The target is an Smr domain-containing protein from Bacillota.

Target sequence: MRLINIEHGYPKVEEAIKKLKFELSTLRRIGVREVKVIHGYGSSGTGGSIRQAAHRYLSEQQRIGRIKNFCAGESFGPFEAAGRKMLELSPGLRKDPDWGRQNDGITIVLLR

Starting nanobody, numbered sequentially along the chain: EVQLVESGGGLVQAGGSLRLSCVASGISIRGSSLAWYRQPPGNERDWVATIRGSSTAYADSVKGRFTVSRDNAKNTLYLQMNSLEPEDTATYYCWDASNKIWGQGTLVTVSS

All structures and outcomes here are computed predictions, and none has been tested in the lab.

Problem: The first trial is p.Thr56Asp, in the nanobody's CDR2 loop. Thr56 only grazes the target's Phe79. What does a negative charge do here?

Solution: Predicted binding is weaker, and the variant has no reliable pose on the target. So light a contact does little to explain the loss. The starting design remains the current lead.

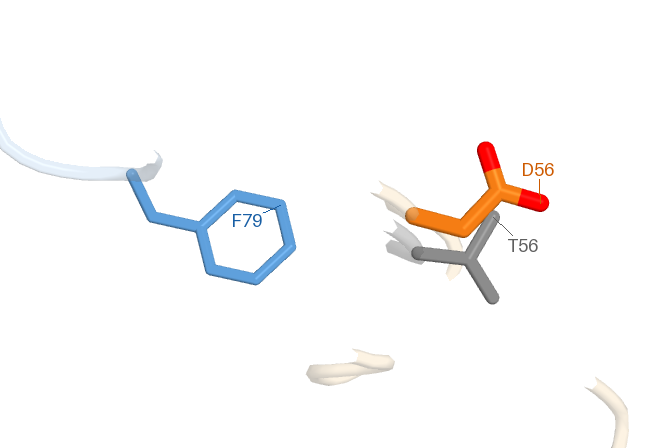
Close-up of p.Thr56Asp near the target's Phe79, with the old side chain in gray, the new one in orange and target residues in blue. Dashes in these pictures mark polar contacts in a single prediction; only those that persist from model to model count as bonds in the text.

Problem: In CDR3, the binder's Lys100 forms a salt bridge with the target's Asp104. How does p.Lys100Ile, which swaps the charge for a branched hydrocarbon, fare?

Solution: Predicted affinity falls, and the nanobody cannot be placed with confidence. Isoleucine has no way to pair with a carboxylate, so the missing salt bridge is the likely cause.

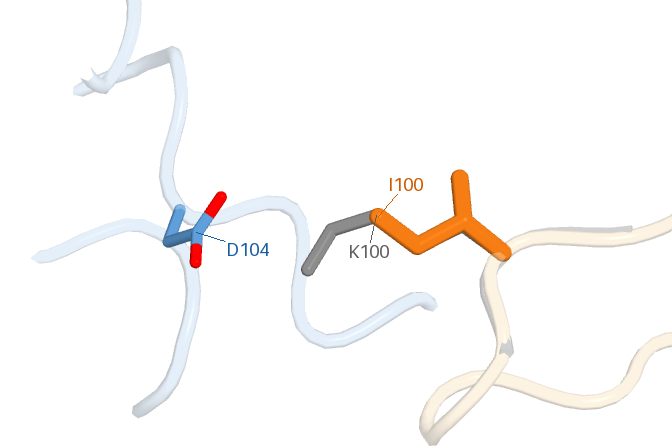
The p.Lys100Ile variant overlaid on the earlier pose, with the target's Asp104.

Problem: Ser55, in CDR2, rests against the target's Phe79. What happens with p.Ser55Arg, which brings a long, positive side chain?

Solution: The variant is a better predicted binder and becomes the current lead. Arg55 still packs against Phe79 and adds a hydrogen bond to that residue's backbone. This extra hold seems to outweigh any repulsion from the target's nearby Arg84.

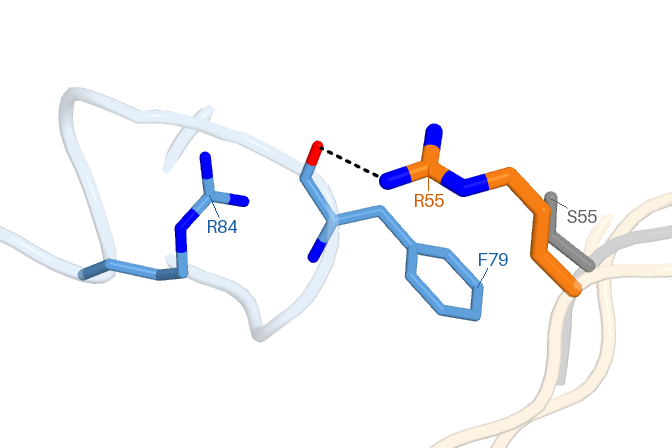
Close-up of p.Ser55Arg with the target's Phe79 and Arg84.

Problem: Thr50 is another CDR2 residue lying against the target's Phe79. What does the longer, acidic side chain of p.Thr50Glu do?

Solution: Predicted affinity is about the same, so the current lead stays. Glu50 touches the target's Pro78 as well as Phe79, and the binder's Lys100 gains a hydrogen bond to the backbone of the target's Gln102. Those gains may be offset by the cost of putting a charge beside nonpolar rings.

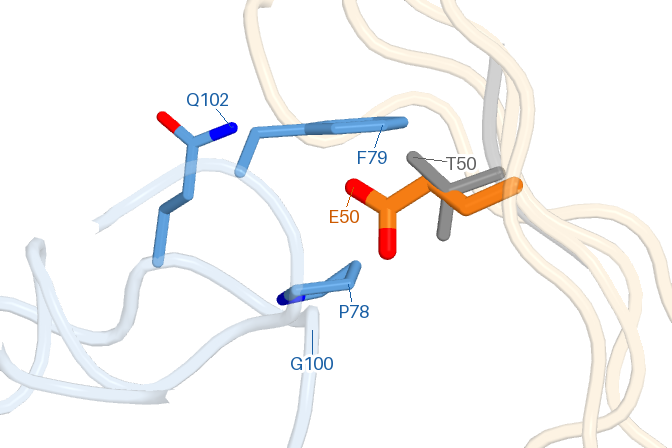
Close-up of p.Thr50Glu with the target's Pro78, Phe79, Gly100 and Gln102.

Problem: The change p.Lys100Ala cuts the binder's salt-bridge partner for the target's Asp104 down to a methyl group. How does the complex respond?

Solution: Predicted binding is much weaker, with no dependable pose. Alanine is unlikely to crowd anything, which suggests that the trouble is the loss of lysine's charge and reach.

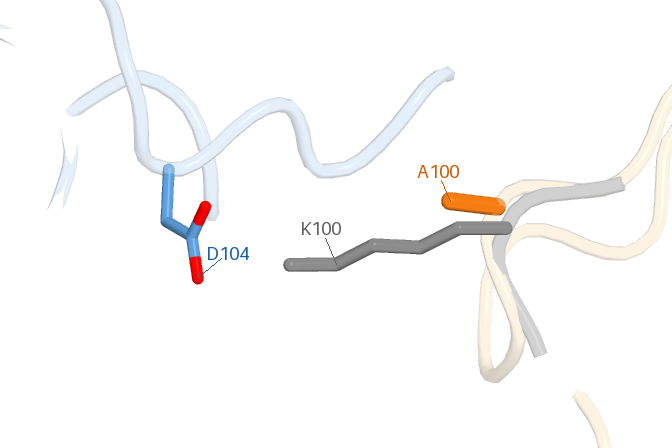
The p.Lys100Ala variant overlaid on the earlier pose, with the target's Asp104.

Problem: Ala97, in CDR3, nestles against the target's Gln102. What is the effect of p.Ala97Thr, which adds a hydroxyl and a methyl group?

Solution: The change is computed to be strongly unfavorable, and no convincing binding arrangement emerges. Threonine branches right next to the backbone, and that may be awkward in a spot that alanine fits closely.

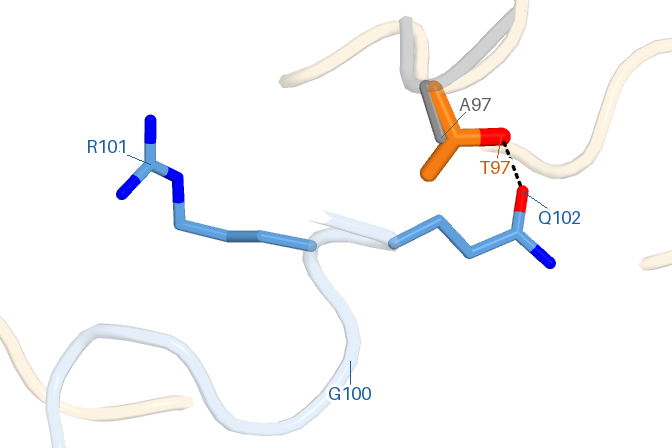
Close-up of p.Ala97Thr with the target's Gly100, Arg101 and Gln102.

Problem: In the current lead, Ser33 of CDR1 makes a hydrogen bond to the target's Gln102. What follows from p.Ser33Pro?

Solution: Predicted affinity falls sharply, and the pose becomes uncertain. Proline lacks serine's hydroxyl, but it also removes a backbone NH and restricts the chain's shape. Its ring may therefore disturb the end of CDR1 as well as costing a contact.

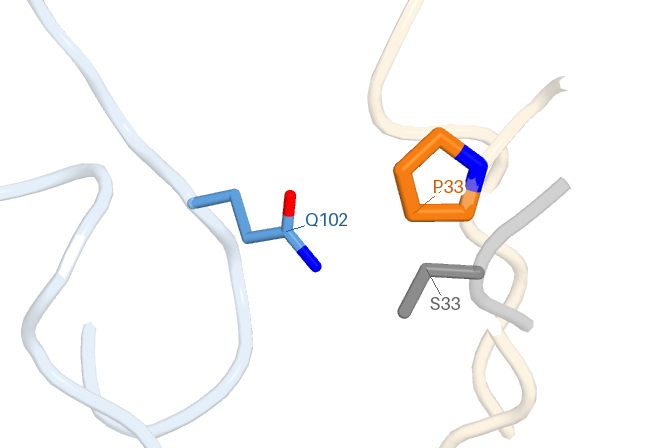
Close-up of p.Ser33Pro with the target's Gln102.

Problem: The binder's Ala57, in CDR2, sits against the target's Pro78 and Phe79. How does a larger hydrophobic residue, p.Ala57Leu, do beside these two rings?

Solution: It is a far poorer predicted binder, without a trustworthy pose. Leucine suits a nonpolar surface chemically, so size is the probable obstacle. Alanine may already fill the available space.

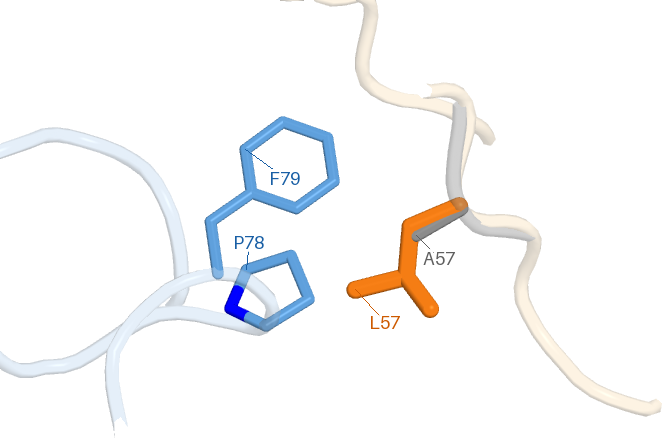
The p.Ala57Leu variant overlaid on the earlier pose, with the target's Pro78 and Phe79.

Problem: The binder's Thr56 has only a glancing contact with the target's Phe79. What does p.Thr56Arg make of this position?

Solution: Predicted binding is essentially unchanged, and the current lead is kept. Arg56 brushes Phe79 just as lightly. The position appears to be peripheral, with room for a long side chain, although the earlier aspartate shows that not every residue is tolerated.

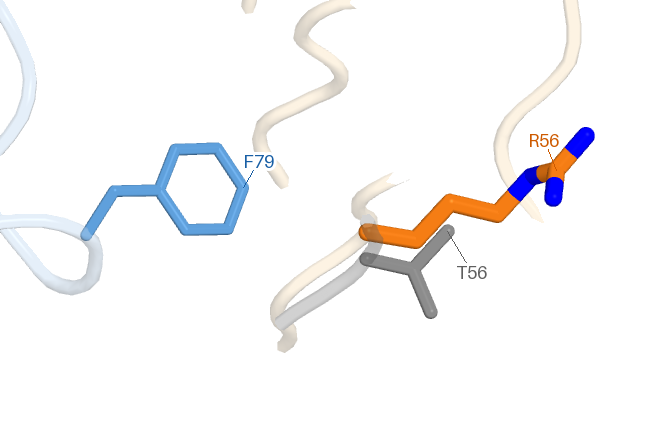
Close-up of p.Thr56Arg with the target's Phe79.

Problem: Histidine is polar and can carry a positive charge. With p.Lys100His, what happens where the binder's lysine pairs with the target's Asp104?

Solution: Predicted affinity drops steeply, and the nanobody finds no well-defined placement. Histidine is shorter than lysine and mostly uncharged at neutral pH. Like isoleucine and alanine, it probably cannot maintain the salt bridge.

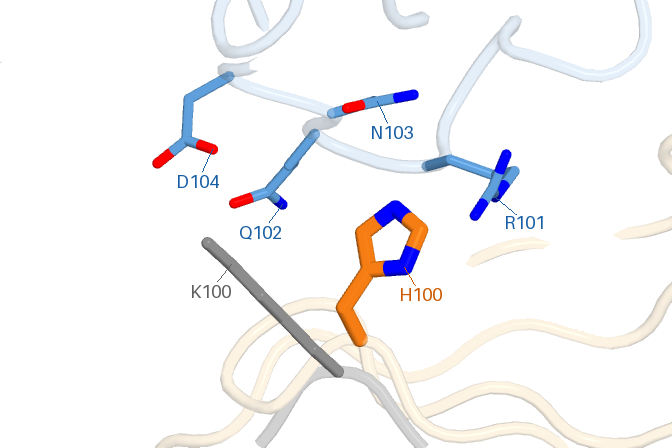
The p.Lys100His variant overlaid on the earlier pose, with the target's Arg101, Gln102, Asn103 and Asp104.

Problem: The change p.Ser33Asp puts a carboxylate where the binder's serine hydrogen-bonds to the target's Gln102. How does it compare?

Solution: The two are about level as predicted binders, so serine stays. Asp33 also forms a hydrogen bond with Gln102, whose amide can donate to a carboxylate. One polar contact seems simply to replace another.

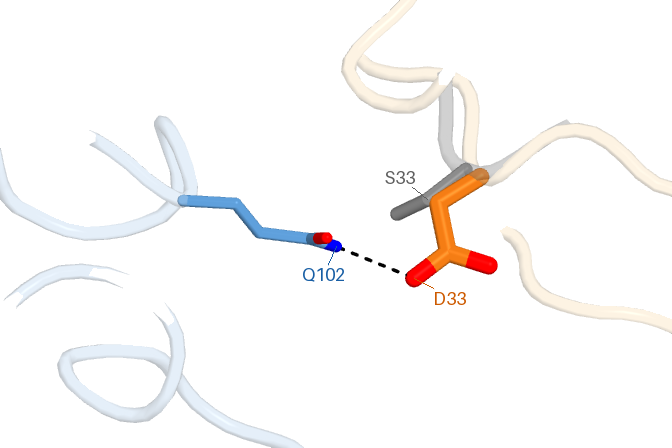
Close-up of p.Ser33Asp with the target's Gln102.

Problem: The binder's Ala97 also touches the target's Gln102. What does the same acidic side chain do there, in p.Ala97Asp?

Solution: This change is computed to be highly unfavorable and leaves no reliable pose. Aspartate is larger than alanine and costly to strip of water, and either property could count against it in a snug site.

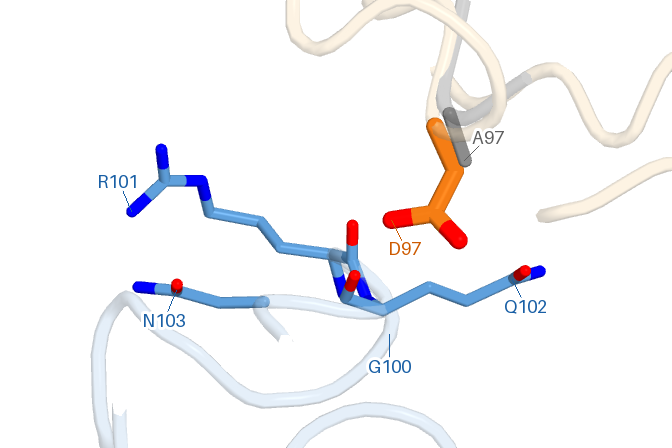
The p.Ala97Asp variant overlaid on the earlier pose, with target residues Gly100 to Asn103.

Problem: The binder's Thr50 packs against the target's Phe79. What comes of p.Thr50Asp, an acid one carbon shorter than the glutamate tried earlier?

Solution: Predicted binding is far weaker, and the docking is unresolved. Since glutamate was tolerated, charge alone is not the explanation. Aspartate may hold its carboxylate close to the nonpolar surface, whereas glutamate has the length to pack and angle its charge away.

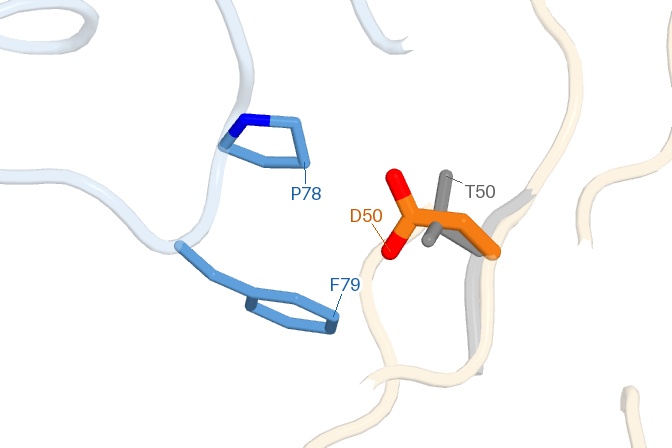
The p.Thr50Asp variant overlaid on the earlier pose, with the target's Pro78 and Phe79.

Problem: With p.Ser33Leu, the binder's hydrogen-bond partner for the target's Gln102 becomes a nonpolar side chain. Which way does the trade go?

Solution: Predicted affinity rises, and this variant, which retains Arg55, is now the current lead. Leu33 packs against both Gln102 and the target's Phe79. Bridging the two and covering more of the aromatic ring appears to be worth more than the hydrogen bond.

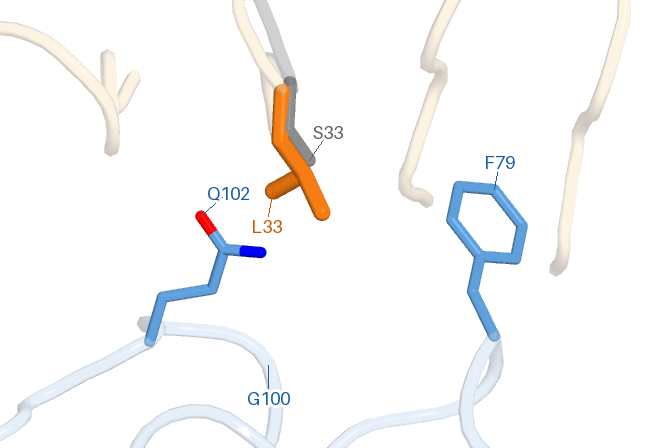
Close-up of p.Ser33Leu with the target's Phe79, Gly100 and Gln102.

Problem: The change p.Thr50Ser removes one methyl group from a binder residue that lies against the target's Phe79. Does it matter?

Solution: Predicted binding is stronger, and Ser50 joins Leu33 and Arg55 in the current lead. Serine keeps the Phe79 contact, while the binder's framework residue Glu44 now touches the target's Pro97. Losing the branch may let the nanobody settle a little differently, though the contacts do not establish this.

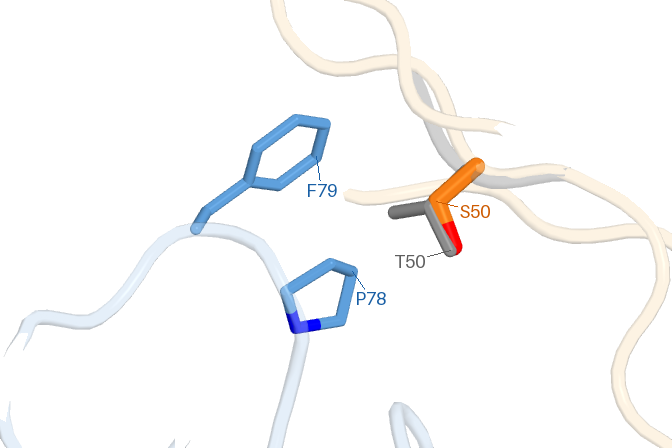
Close-up of p.Thr50Ser with the target's Pro78 and Phe79.

Problem: The binder's Arg55 packs on the target's Phe79 and hydrogen-bonds to its backbone, but lies near the like-charged Arg84. What is the balance for p.Arg55Val?

Solution: The variant is a much poorer predicted binder and has no credible pose. Valine removes the repulsion, but its side chain cannot make the hydrogen bond. The starting serine also lacked that bond yet held a pose, so valine's branched shape may be a further liability.

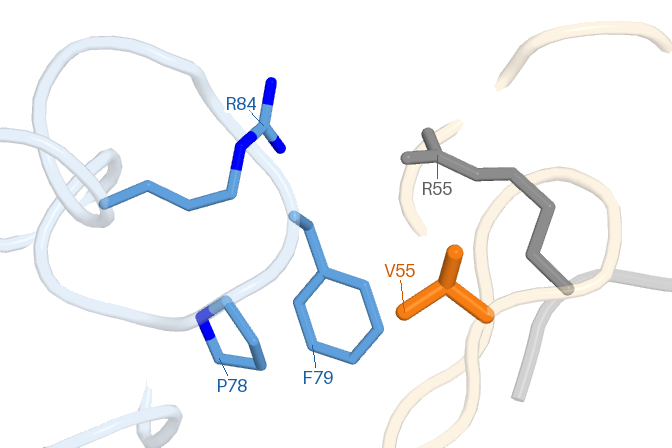
Close-up of p.Arg55Val with the target's Pro78, Phe79 and Arg84.

Problem: The binder's Ala97 still rests against the target's Gln102. How does p.Ala97Thr fare now that Leu33 and Ser50 are in place?

Solution: Predicted affinity falls again, though less steeply, and alanine stays. This time there is a defined pose, in which Thr97 both packs against Gln102 and hydrogen-bonds to it. The added bond does not explain the loss, but it may come at the price of crowding.

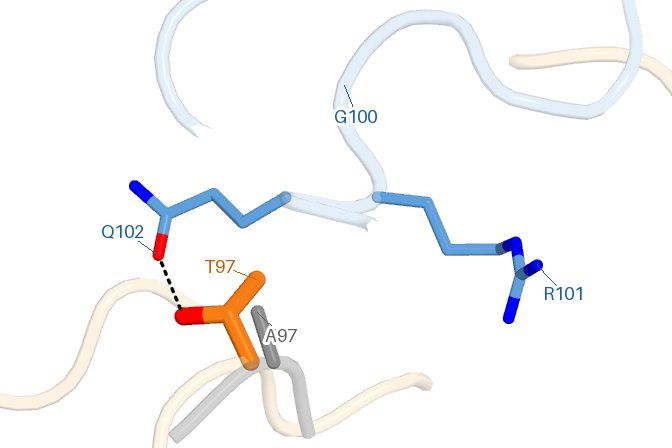
Close-up of p.Ala97Thr with the target's Gly100, Arg101 and Gln102.

Problem: The change p.Ala97Trp presents a broad aromatic ring to the target's Gln102 in place of the binder's methyl group. What is the result?

Solution: It is computed to be very unfavorable, and the complex cannot be modelled with confidence. Threonine, aspartate and tryptophan differ in chemistry but are all larger than alanine, which points to limited room.

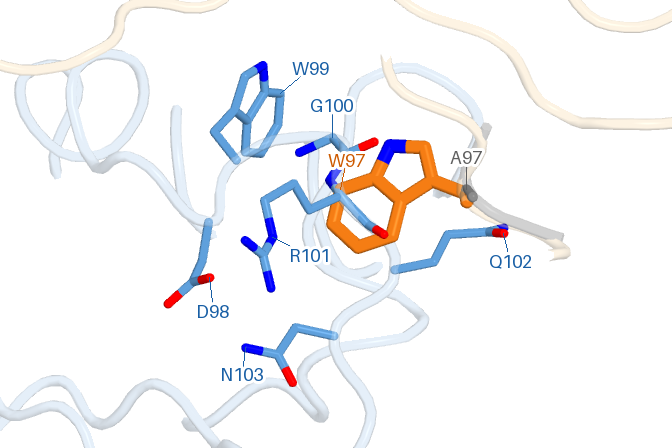
The p.Ala97Trp variant overlaid on the earlier pose, with target residues Asp98 to Asn103.

Problem: The binder's Leu33 spans the target's Phe79 and Gln102. What happens when p.Leu33Gly removes its side chain?

Solution: Predicted binding is weaker, so leucine is retained. Gly33 makes no consistent contact with the target, and the binder's Glu44 loses touch with the target's Pro97. This supports the idea that leucine's packing helps to seat the nanobody.

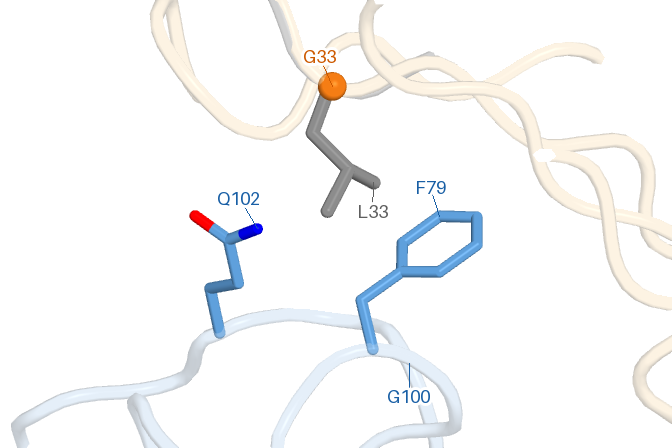
Close-up of p.Leu33Gly with the target's Phe79, Gly100 and Gln102.

The best design overall is p.Ser33Leu/p.Thr50Ser/p.Ser55Arg. It is a far better predicted binder than the starting nanobody, although its modelled interface is only moderately confident.

Final sequence: EVQLVESGGGLVQAGGSLRLSCVASGISIRGSLLAWYRQPPGNERDWVASIRGSRTAYADSVKGRFTVSRDNAKNTLYLQMNSLEPEDTATYYCWDASNKIWGQGTLVTVSS

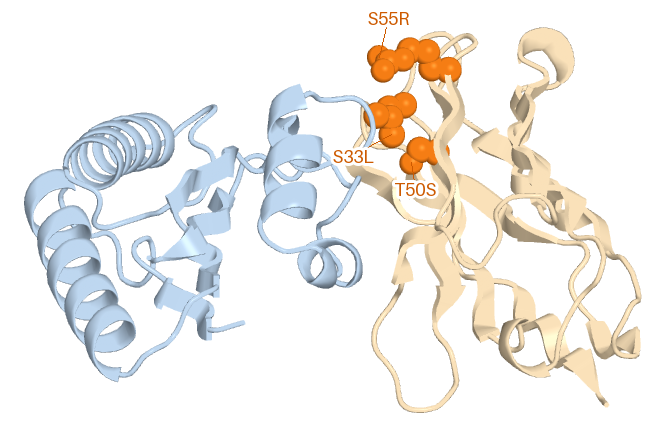
The whole final complex, with the target in pale blue, the binder in pale orange and the side chains that differ from the start as orange spheres.

The predictions favor a binder that surrounds the target's exposed Phe79 with side chains of the right size. That means leucine at binder position 33, reaching across to the target's Gln102, small residues at 50 and 57, and arginine at 55 to hydrogen-bond with the Phe79 backbone. In CDR3, they favor alanine at 97 against Gln102 and lysine at 100 for the salt bridge to the target's Asp104.

Other modelled contacts were never varied, so their importance is untested. The binder's Tyr37, Trp95 and Trp102 pack around the target's Arg101, with Tyr37 and Trp95 also hydrogen-bonding to that loop's backbone. The binder's Trp47 lies against the target's Pro78, Arg94 and Trp99, and its Asp46, Arg52 and Asp60 form salt bridges with the target's Lys95, Glu80 and Arg94, respectively.

On the binder, the predictions argue against added bulk at 57 or 97, an uncharged residue at 100, aspartate at 50 or 56, valine at 55, and proline or glycine at 33.